Interviewer: The target is a bacterial NADPH-dependent 7-cyano-7-deazaguanine reductase: MKLHENLKALGNAGTVYCYDNPDPALLEAFPSPFSVNELNPAGAIGTIHIECPEFTCLCPLTGQPDFAKIVIDYRPDKLCVESKSLKLYLGSFRMFGEFHEAGVNRICNDLVKLLSPISLTVRGEFTPRGGIPFWPTAEYRSP

The starting minibinder is: GLSEDEIEYIYNLQYRVYLFFVLKKFQNDDDKVYEGIRILRDNQGNREGLHRKMKELLGDMEEPREELKEELYEKFPSPEDKKEIDRLVDKFFQ

Structure prediction before any mutation:
């Protein structure tokens, strides 16, 4: 498939939008306010829930579009994911072919590499084909 | 009528063509991109409804019809895909 070879023809001046080549370099992190004593004097435990309800990608075998809500839950250690960068990263899947399980696993692995969280879960709530919902989950806990 | 496979093929190509238009026009406008994705998701199997809602969202494209076709041909080079791309793009520019 040559979709990634045509990304340059679709780019605009300034910001290059990627939609068929998942790229973890798009992800950005910032220091967690839960780990900075001046911002967290009470010692609250931070837990972050993110829902991304308009995720789409393609079936790698048929090219048929898949639609999902991606649910991310994590307990940050030192870093939180920057929300606009996460949107750009998830958007890089839109014309990319990948199996449901592999996509969820990739998102989990890319976020763990960026954030080194205490724990992180990624669930893909894919719309059913043929009546069976298929909701793979990838889970990480730090050693 | 159309077989189940033909309906699926037409929708898969409508998805790719219309998502390409949405991204080309609105790539830095999250609300419009998400609206385009919702239209694609919610109108599977409704060829005319999908076309009408996409026309409402996109309005006129700034690029010439033939430029858009050429970009799509590079992405989807089979003769079958090219024929359907011509039909979809020409209908969109009516």
């Amino acid at each position: 498939m040559k979709l990634h070879e045509n990304l340059k023809a679709l780019g605009n001046a300034g910001t290059v939008y990627c939609y068929d080549n998942p790229d973890p370099a798009l992800l950005e992190a910032f220091p967690s306010p839960f780990s900075v004593n001046e911002l967290n004097p009470a010692g609250a435990i931070g837990t972050i829930h993110i829902e991304c309800p308009e995720f789409t990608c393609l079936c790698p075998l048929t090219g048929q579009p898949d639609f999902a809500k991606i649910v991310i839950d994590y307990r940050p250690d030192k870093l939180c994911v920057e929300s606009k960068s996460l949107k750009l990263y998830l958007g890089s899947f839109r014309m990319f072919g990948e199996f449901h399980e592999a996509g969820v696993n990739r998102i989990c692995n890319d976020l763990v590499k960026l954030l080194s969280p205490i724990s992180l879960t990624v669930r893909g709530e894919f719309t059913p084909r043929g009546g069976i919902p298929f909701w793979p989950t990838a889970e990480y806990r730090s050693p | 009528g159309l077989s189940e496979d033909e309906i699926e093929y037409i929708y898969n190509l409508q998805y790719r063509v219309y998502l390409f238009f949405v991204l080309k026009k609105f790539q830095n406008d999250d609300d419009k991109v998400y609206e385009g994705i919702r239209i694609l998701r919610d109108n599977q199997g409704n060829r005319e409804g999908l076309h009408r809602k996409m026309k409402e969202l996109l309005g006129d494209m700034e690029e010439p019809r033939e430029e858009l076709k050429e970009e799509l041909y590079e992405k989807f080079p089979s003769p079958e895909d090219k024929k359907e791309i011509d039909r979809l793009v020409d209908k969109f520019f009516q």

Designer: Structures and outcomes here are computed, not measured, with every binding verdict resting on how a predicted interface scores.

Interviewer: The first trial makes Arg38Lys and Arg41Ala in the binder's second helix. What happens?

Designer: Predicted affinity decreases sharply. Arg38 forms a salt bridge with the target's Glu54, and Arg41 lies against its Phe67; the variant cannot be placed reliably. Lysine keeps the charge with less reach, and alanine removes most of a side chain, so either could be responsible.

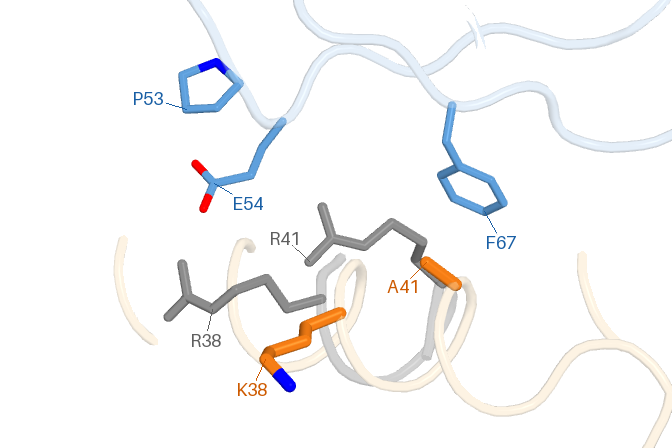
Arg38Lys and Arg41Ala near target Glu54 and Phe67, with old side chains gray, new ones orange and target residues blue. Each close-up shows one of several predicted models, with close polar atoms joined by dashes; a bond that most other predictions lack is treated as absent in the text.

Interviewer: What about Phe20Glu in the first helix, with Asp30Glu and Leu40Met in the second?

Designer: They are predicted to be beneficial together, giving a new running best. The binder shifts: Glu30 pairs with target Arg94, Met40 rests on target Phe67, which leucine only grazed, and Asn12 gains a hydrogen bond to target Gln64. Position 20 loses its faint contacts. Longer reach at 30 and 40 may help, but no substitution is isolated.

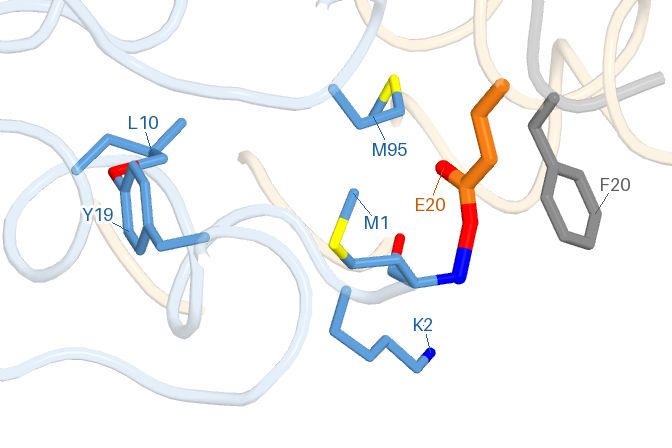
Phe20Glu with target Tyr19 and Met95.

Interviewer: And Asn28Glu, in the loop between those helices?

Designer: It comes out ahead in the prediction and is carried forward. Neither side chain touches the target consistently, so the contacts don't explain the gain.

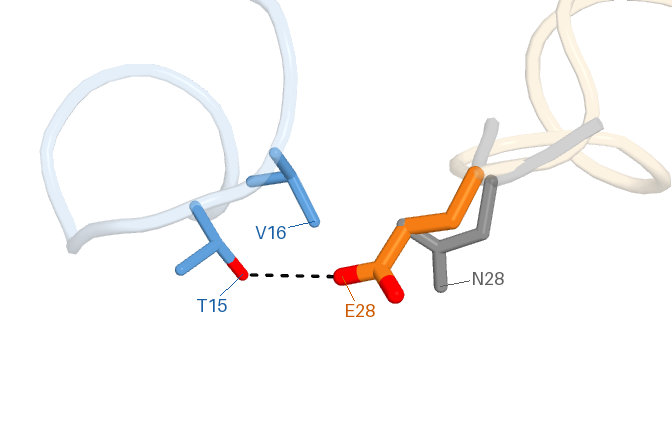
Asn28Glu near target Thr15 and Val16, with the old binder laid onto the new pose.

Interviewer: How do Gln27Gly in that loop and Tyr34Asp in the second helix fare?

Designer: They are predicted to be neutral, and the running best stays. Glycine gives up glancing contacts. Asp34 gains salt bridges to target Lys87 and Arg94, and Glu30 also meets that lysine. But where tyrosine leaned on target Glu54, two negative charges now sit together, perhaps offsetting the gains.

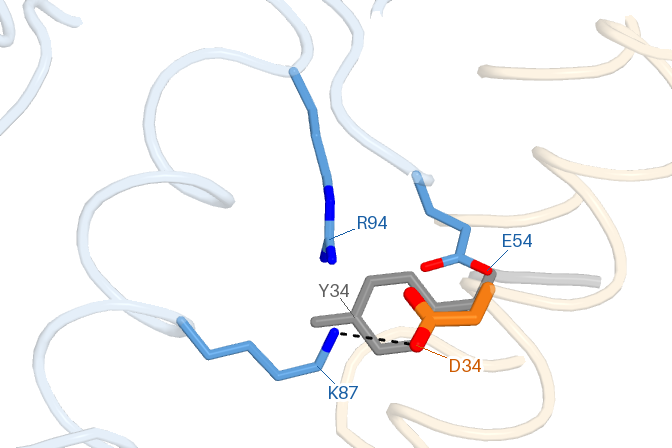
Tyr34Asp among target Glu54, Lys87 and Arg94.

Interviewer: Next comes Tyr15Phe in the first helix, with Tyr34Lys.

Designer: That pair is far inferior by the score, with no dependable binding arrangement. Tyr15 normally covers target Pro65, and Tyr34 touches target Glu54. One loses its hydroxyl and the other trades a ring for a positive charge; their effects can't be separated.

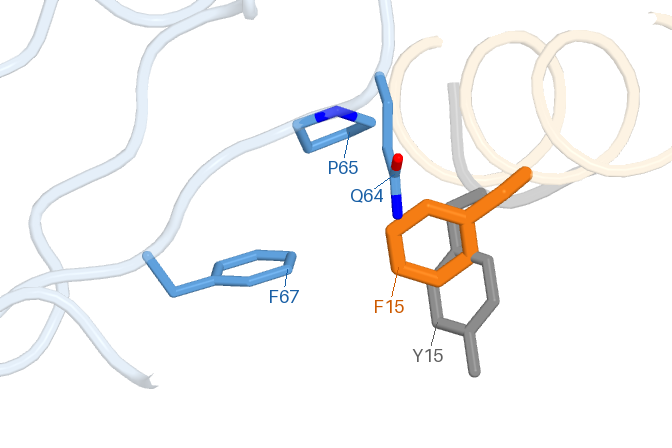
Tyr15Phe laid onto the earlier pose, near target Pro65 and Phe67.

Interviewer: What does Ile37Leu do in the second helix?

Designer: It makes the design much less likely to bind, by the model. Ile37 nestles among the target's Glu54, Thr56, Phe67 and Arg94, while leucine keeps only Glu54. Both are hydrophobic and equal in size, so isoleucine's branching near the backbone probably fits this spot better.

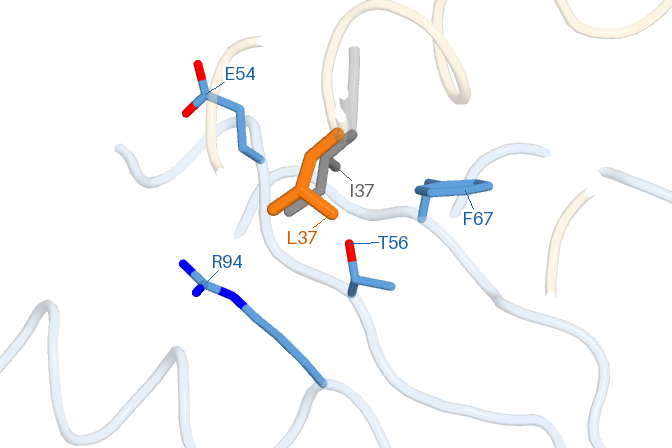
Ile37Leu with target Glu54, Thr56, Phe67 and Arg94.

Interviewer: And Leu19Ile in the first helix, with Arg41Met?

Designer: They come out far behind in the prediction. Position 19 keeps target Pro65 and Met95 but exchanges Thr56 for Phe67. Met41 touches target Glu54 and Phe67, yet cannot donate arginine's hydrogen bond to the backbone of target Pro53. Either the altered packing or the lost bond could matter.

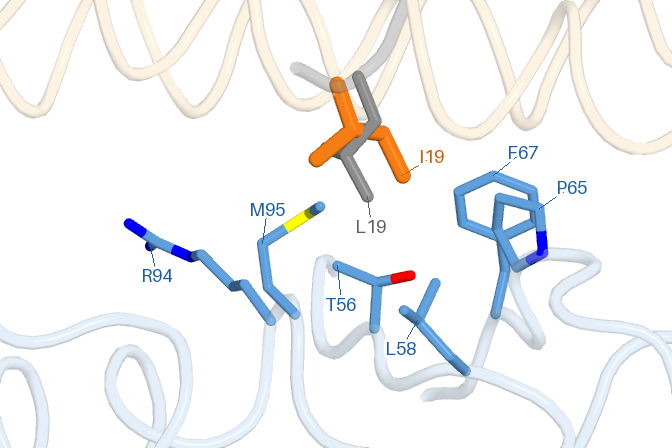
Leu19Ile with target Thr56, Pro65, Phe67 and Met95.

Interviewer: Suppose Glu28Asn is combined with Arg41Lys?

Designer: Predicted affinity decreases greatly. Lys41 preserves the bond to target Pro53 and the contact with Phe67, while Asn28 merely brushes target Thr15, so contacts explain little. The trial reverses the earlier gain at 28, so lysine can't take all the blame.

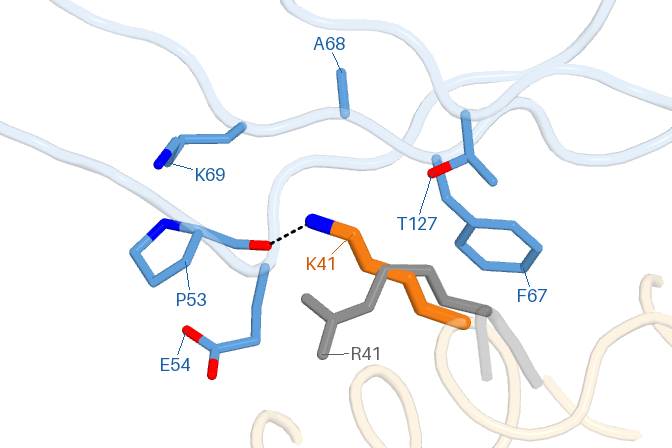
Arg41Lys near target Pro53 and Phe67.

Interviewer: What follows from Glu20Asn, Ile37Lys and Arg41Phe?

Designer: The trio is predicted to be strongly deleterious, and its placement is uncertain. In the running best, Glu20 now touches target Leu3 and Met95, and asparagine is shorter. Lys37 would put a positive charge near target Arg94, and Phe41's ring cannot hydrogen bond to target Pro53. Any of these might contribute.

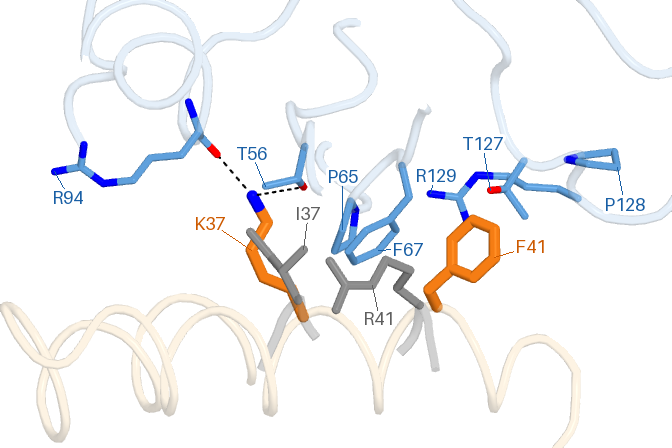
Ile37Lys and Arg41Phe with target Thr56, Phe67 and Arg94.

Interviewer: And Tyr34Asp by itself?

Designer: By the score, it is far inferior. The ring that lay against target Glu54 is gone, and no trustworthy complex emerges. Repulsion between aspartate and that glutamate is possible, but can't be the whole story, since the same substitution was tolerated alongside Gln27Gly.

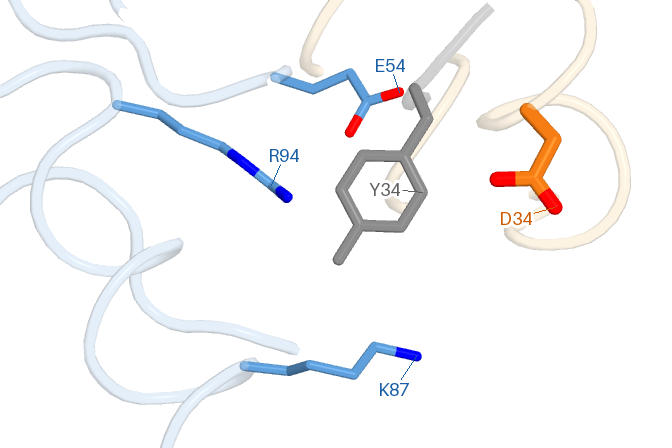
Tyr34Asp laid onto the earlier pose, near target Glu54, Lys87 and Arg94.

Interviewer: What about Tyr34Asp with Glu71Arg, in the fourth helix?

Designer: Predicted affinity increases, and both enter the running best. Asp34 bridges to target Lys87 and Arg94, though still close to Glu54. Arg16 gains a hydrogen bond to the backbone of target Gly63, Val33 meets target Arg94, and Arg38 loses its packing against target Glu54. Glu71Arg alone distinguishes this trial from the previous one, yet neither residue at 71 makes steady target contact, leaving its effect unexplained.

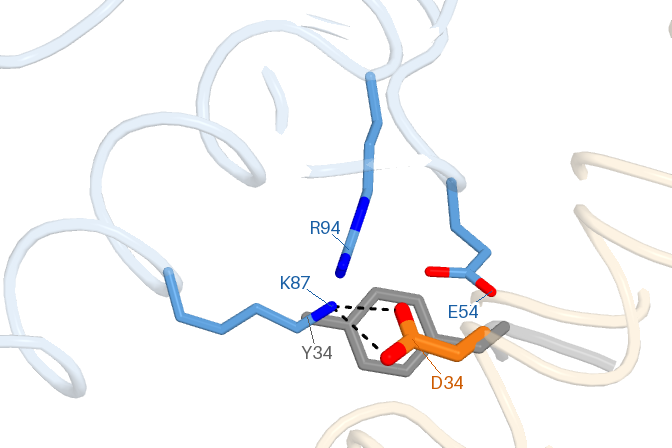
Tyr34Asp beside target Glu54, Lys87 and Arg94.

Interviewer: How do Glu20Asp and Ile37Thr compare?

Designer: They fall far behind in the prediction, without a convincing docked position. Aspartate shortens a side chain that reaches target Leu7 and Met95. Threonine keeps isoleucine's branching but is smaller and polar, which may suit target Phe67 poorly.

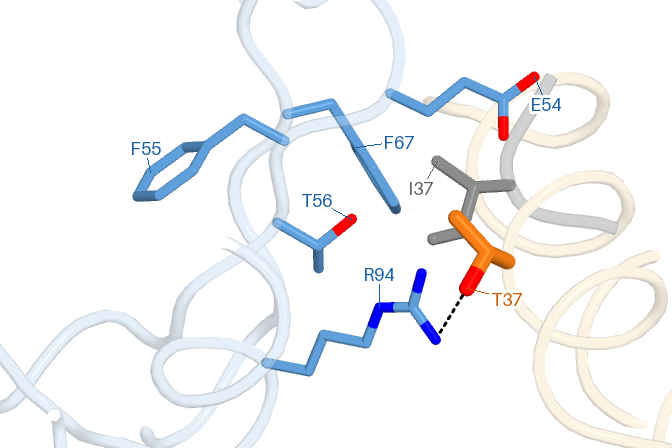
Ile37Thr with target Thr56, Phe67 and Arg94.

Interviewer: Take Arg16Asp in the first helix, Arg41Lys, and Glu67Asp in the fourth.

Designer: Binding becomes much less likely, by the model, which cannot settle on a placement. Arg16 spans target Leu58, Gly63 and Pro65, and aspartate has neither its reach nor its hydrogen bond donors. That is a plausible cause, though Arg41, against target Pro53, Phe67 and Thr127, changes too.

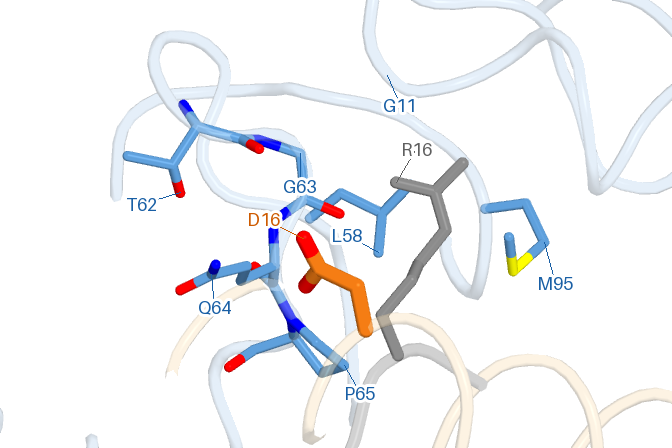
Arg16Asp laid onto the earlier pose, near target Leu58, Gly63 and Pro65.

Interviewer: And Glu67Tyr alone?

Designer: Predicted affinity is essentially unchanged, so it isn't kept. Neither residue holds a target contact, which probably explains the tolerance.

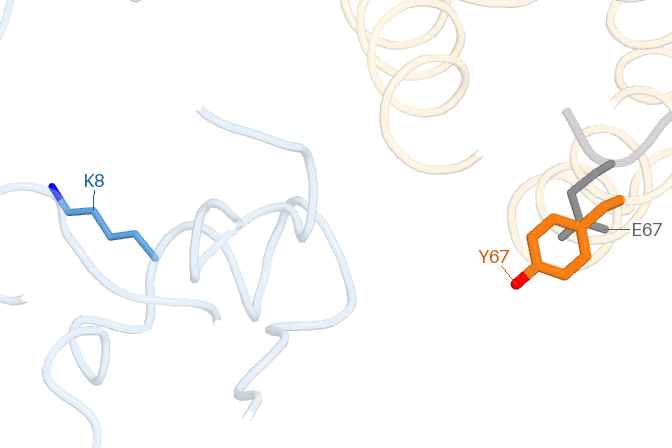
Glu67Tyr with target Lys8.

Interviewer: What happens with Glu30Arg and Glu67Arg?

Designer: They are predicted to be highly deleterious. Position 30 loses its salt bridge to target Arg94 and only skims target Leu88, while 67 still makes no lasting contact. Reversing the charge opposite an arginine is the likelier cause.

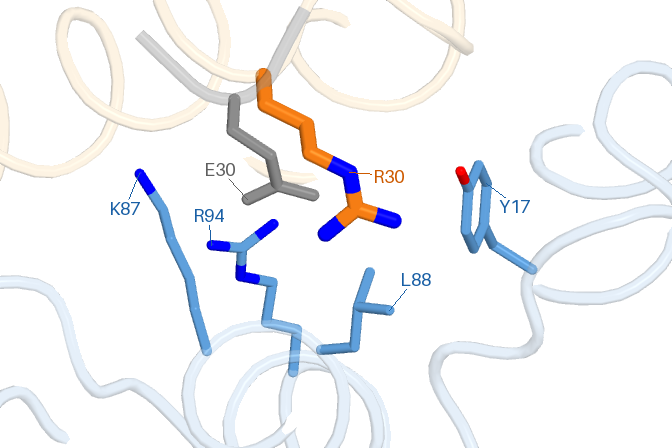
Glu30Arg near target Lys87, Leu88 and Arg94.

Interviewer: Then Glu20Leu, Val33Ile in the second helix, and Glu62Ser in the fourth?

Designer: That variant is markedly inferior by the score. Leu20 retains target Leu7 and Met95, Ile33 hardly reaches target Arg94, and 62 stays off the interface. The binder shifts, gaining contacts through Tyr11 and Tyr15 but losing Asn12's bond to target Gln64, Arg16's contact with target Pro65 and Leu19's with target Thr56. Extra bulk at 33 might drive the shift, but it isn't isolated.

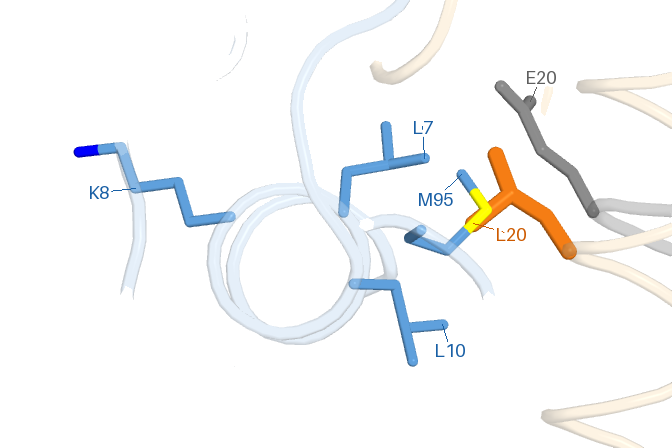
Glu20Leu with target Leu7 and Met95.

Interviewer: What of Leu19His with Glu30Gly?

Designer: Predicted affinity decreases steeply, and no reliable complex appears. Histidine puts a polar ring where leucine fits against target Thr56, Pro65 and Met95. Glycine removes the charge that pairs with target Arg94 and may loosen the helix. Either could account for it.

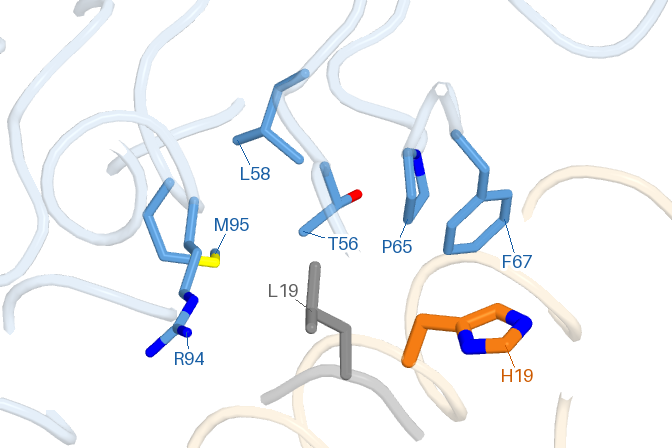
Leu19His laid onto the earlier pose, near target Thr56, Pro65 and Met95.

Interviewer: And Tyr9His, in the first helix?

Designer: It comes out about level in the prediction and isn't adopted. A faint contact with target Gln64 disappears, while Glu28 settles against target Tyr17. Position 9 seems peripheral.

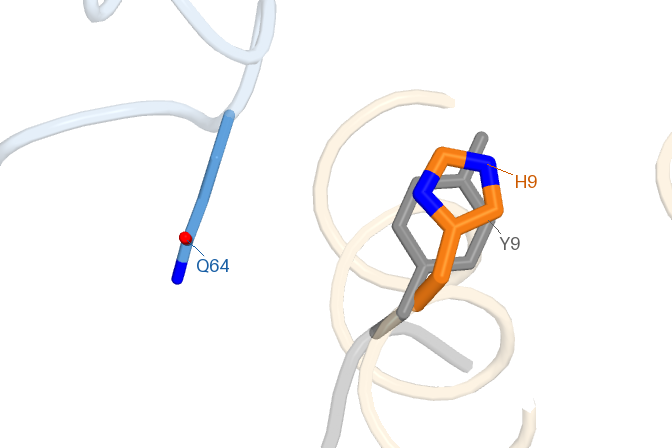
Tyr9His with target Gln64.

Interviewer: Which design is best overall?

Designer: The one carrying Phe20Glu, Asn28Glu, Asp30Glu, Tyr34Asp, Leu40Met and Glu71Arg, far ahead of the start in the prediction: GLSEDEIEYIYNLQYRVYLEFVLKKFQEDEDKVDEGIRIMRDNQGNREGLHRKMKELLGDMEEPREELKERLYEKFPSPEDKKEIDRLVDKFFQ

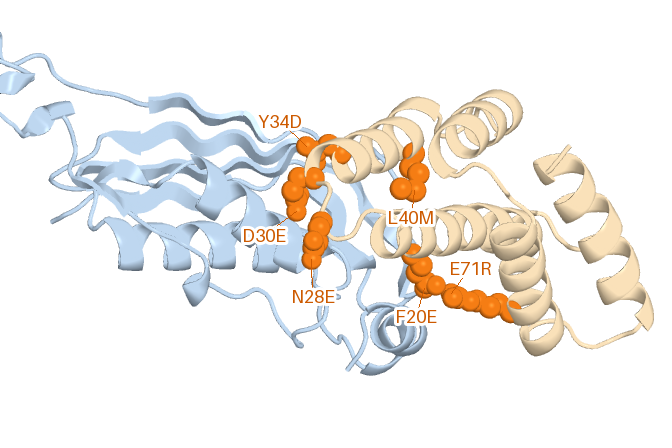
The final complex, with the target pale blue, the binder pale orange and side chains that differ from the start as orange spheres.

Interviewer: So what does this target want from a binder?

Designer: The predictions favor closely fitted hydrophobic side chains on two helices: Tyr15 and Leu19 over target Pro65, Leu23 against target Met95, and Ile37 and Met40 against target Phe67. The clearest evidence is for Ile37, where even leucine is costly.

Around these, they favor hydrogen bond donors, with Asn12, Arg16, Arg41 and Gln44 reaching the target's Gln64, Gly63, Pro53 and Thr127, respectively. They also favor complementary charges: Arg38 opposite target Glu54, Glu30 opposite target Arg94, and Asp34 by target Lys87 and Arg94. Asp34 comes out ahead only alongside Arg71, which, like Glu28, helps without steady contact.

They argue against a positive charge at 30 and against reshaping 37. Shortening the interface arginines or replacing Leu19 also looks risky, though that evidence comes only from combined substitutions.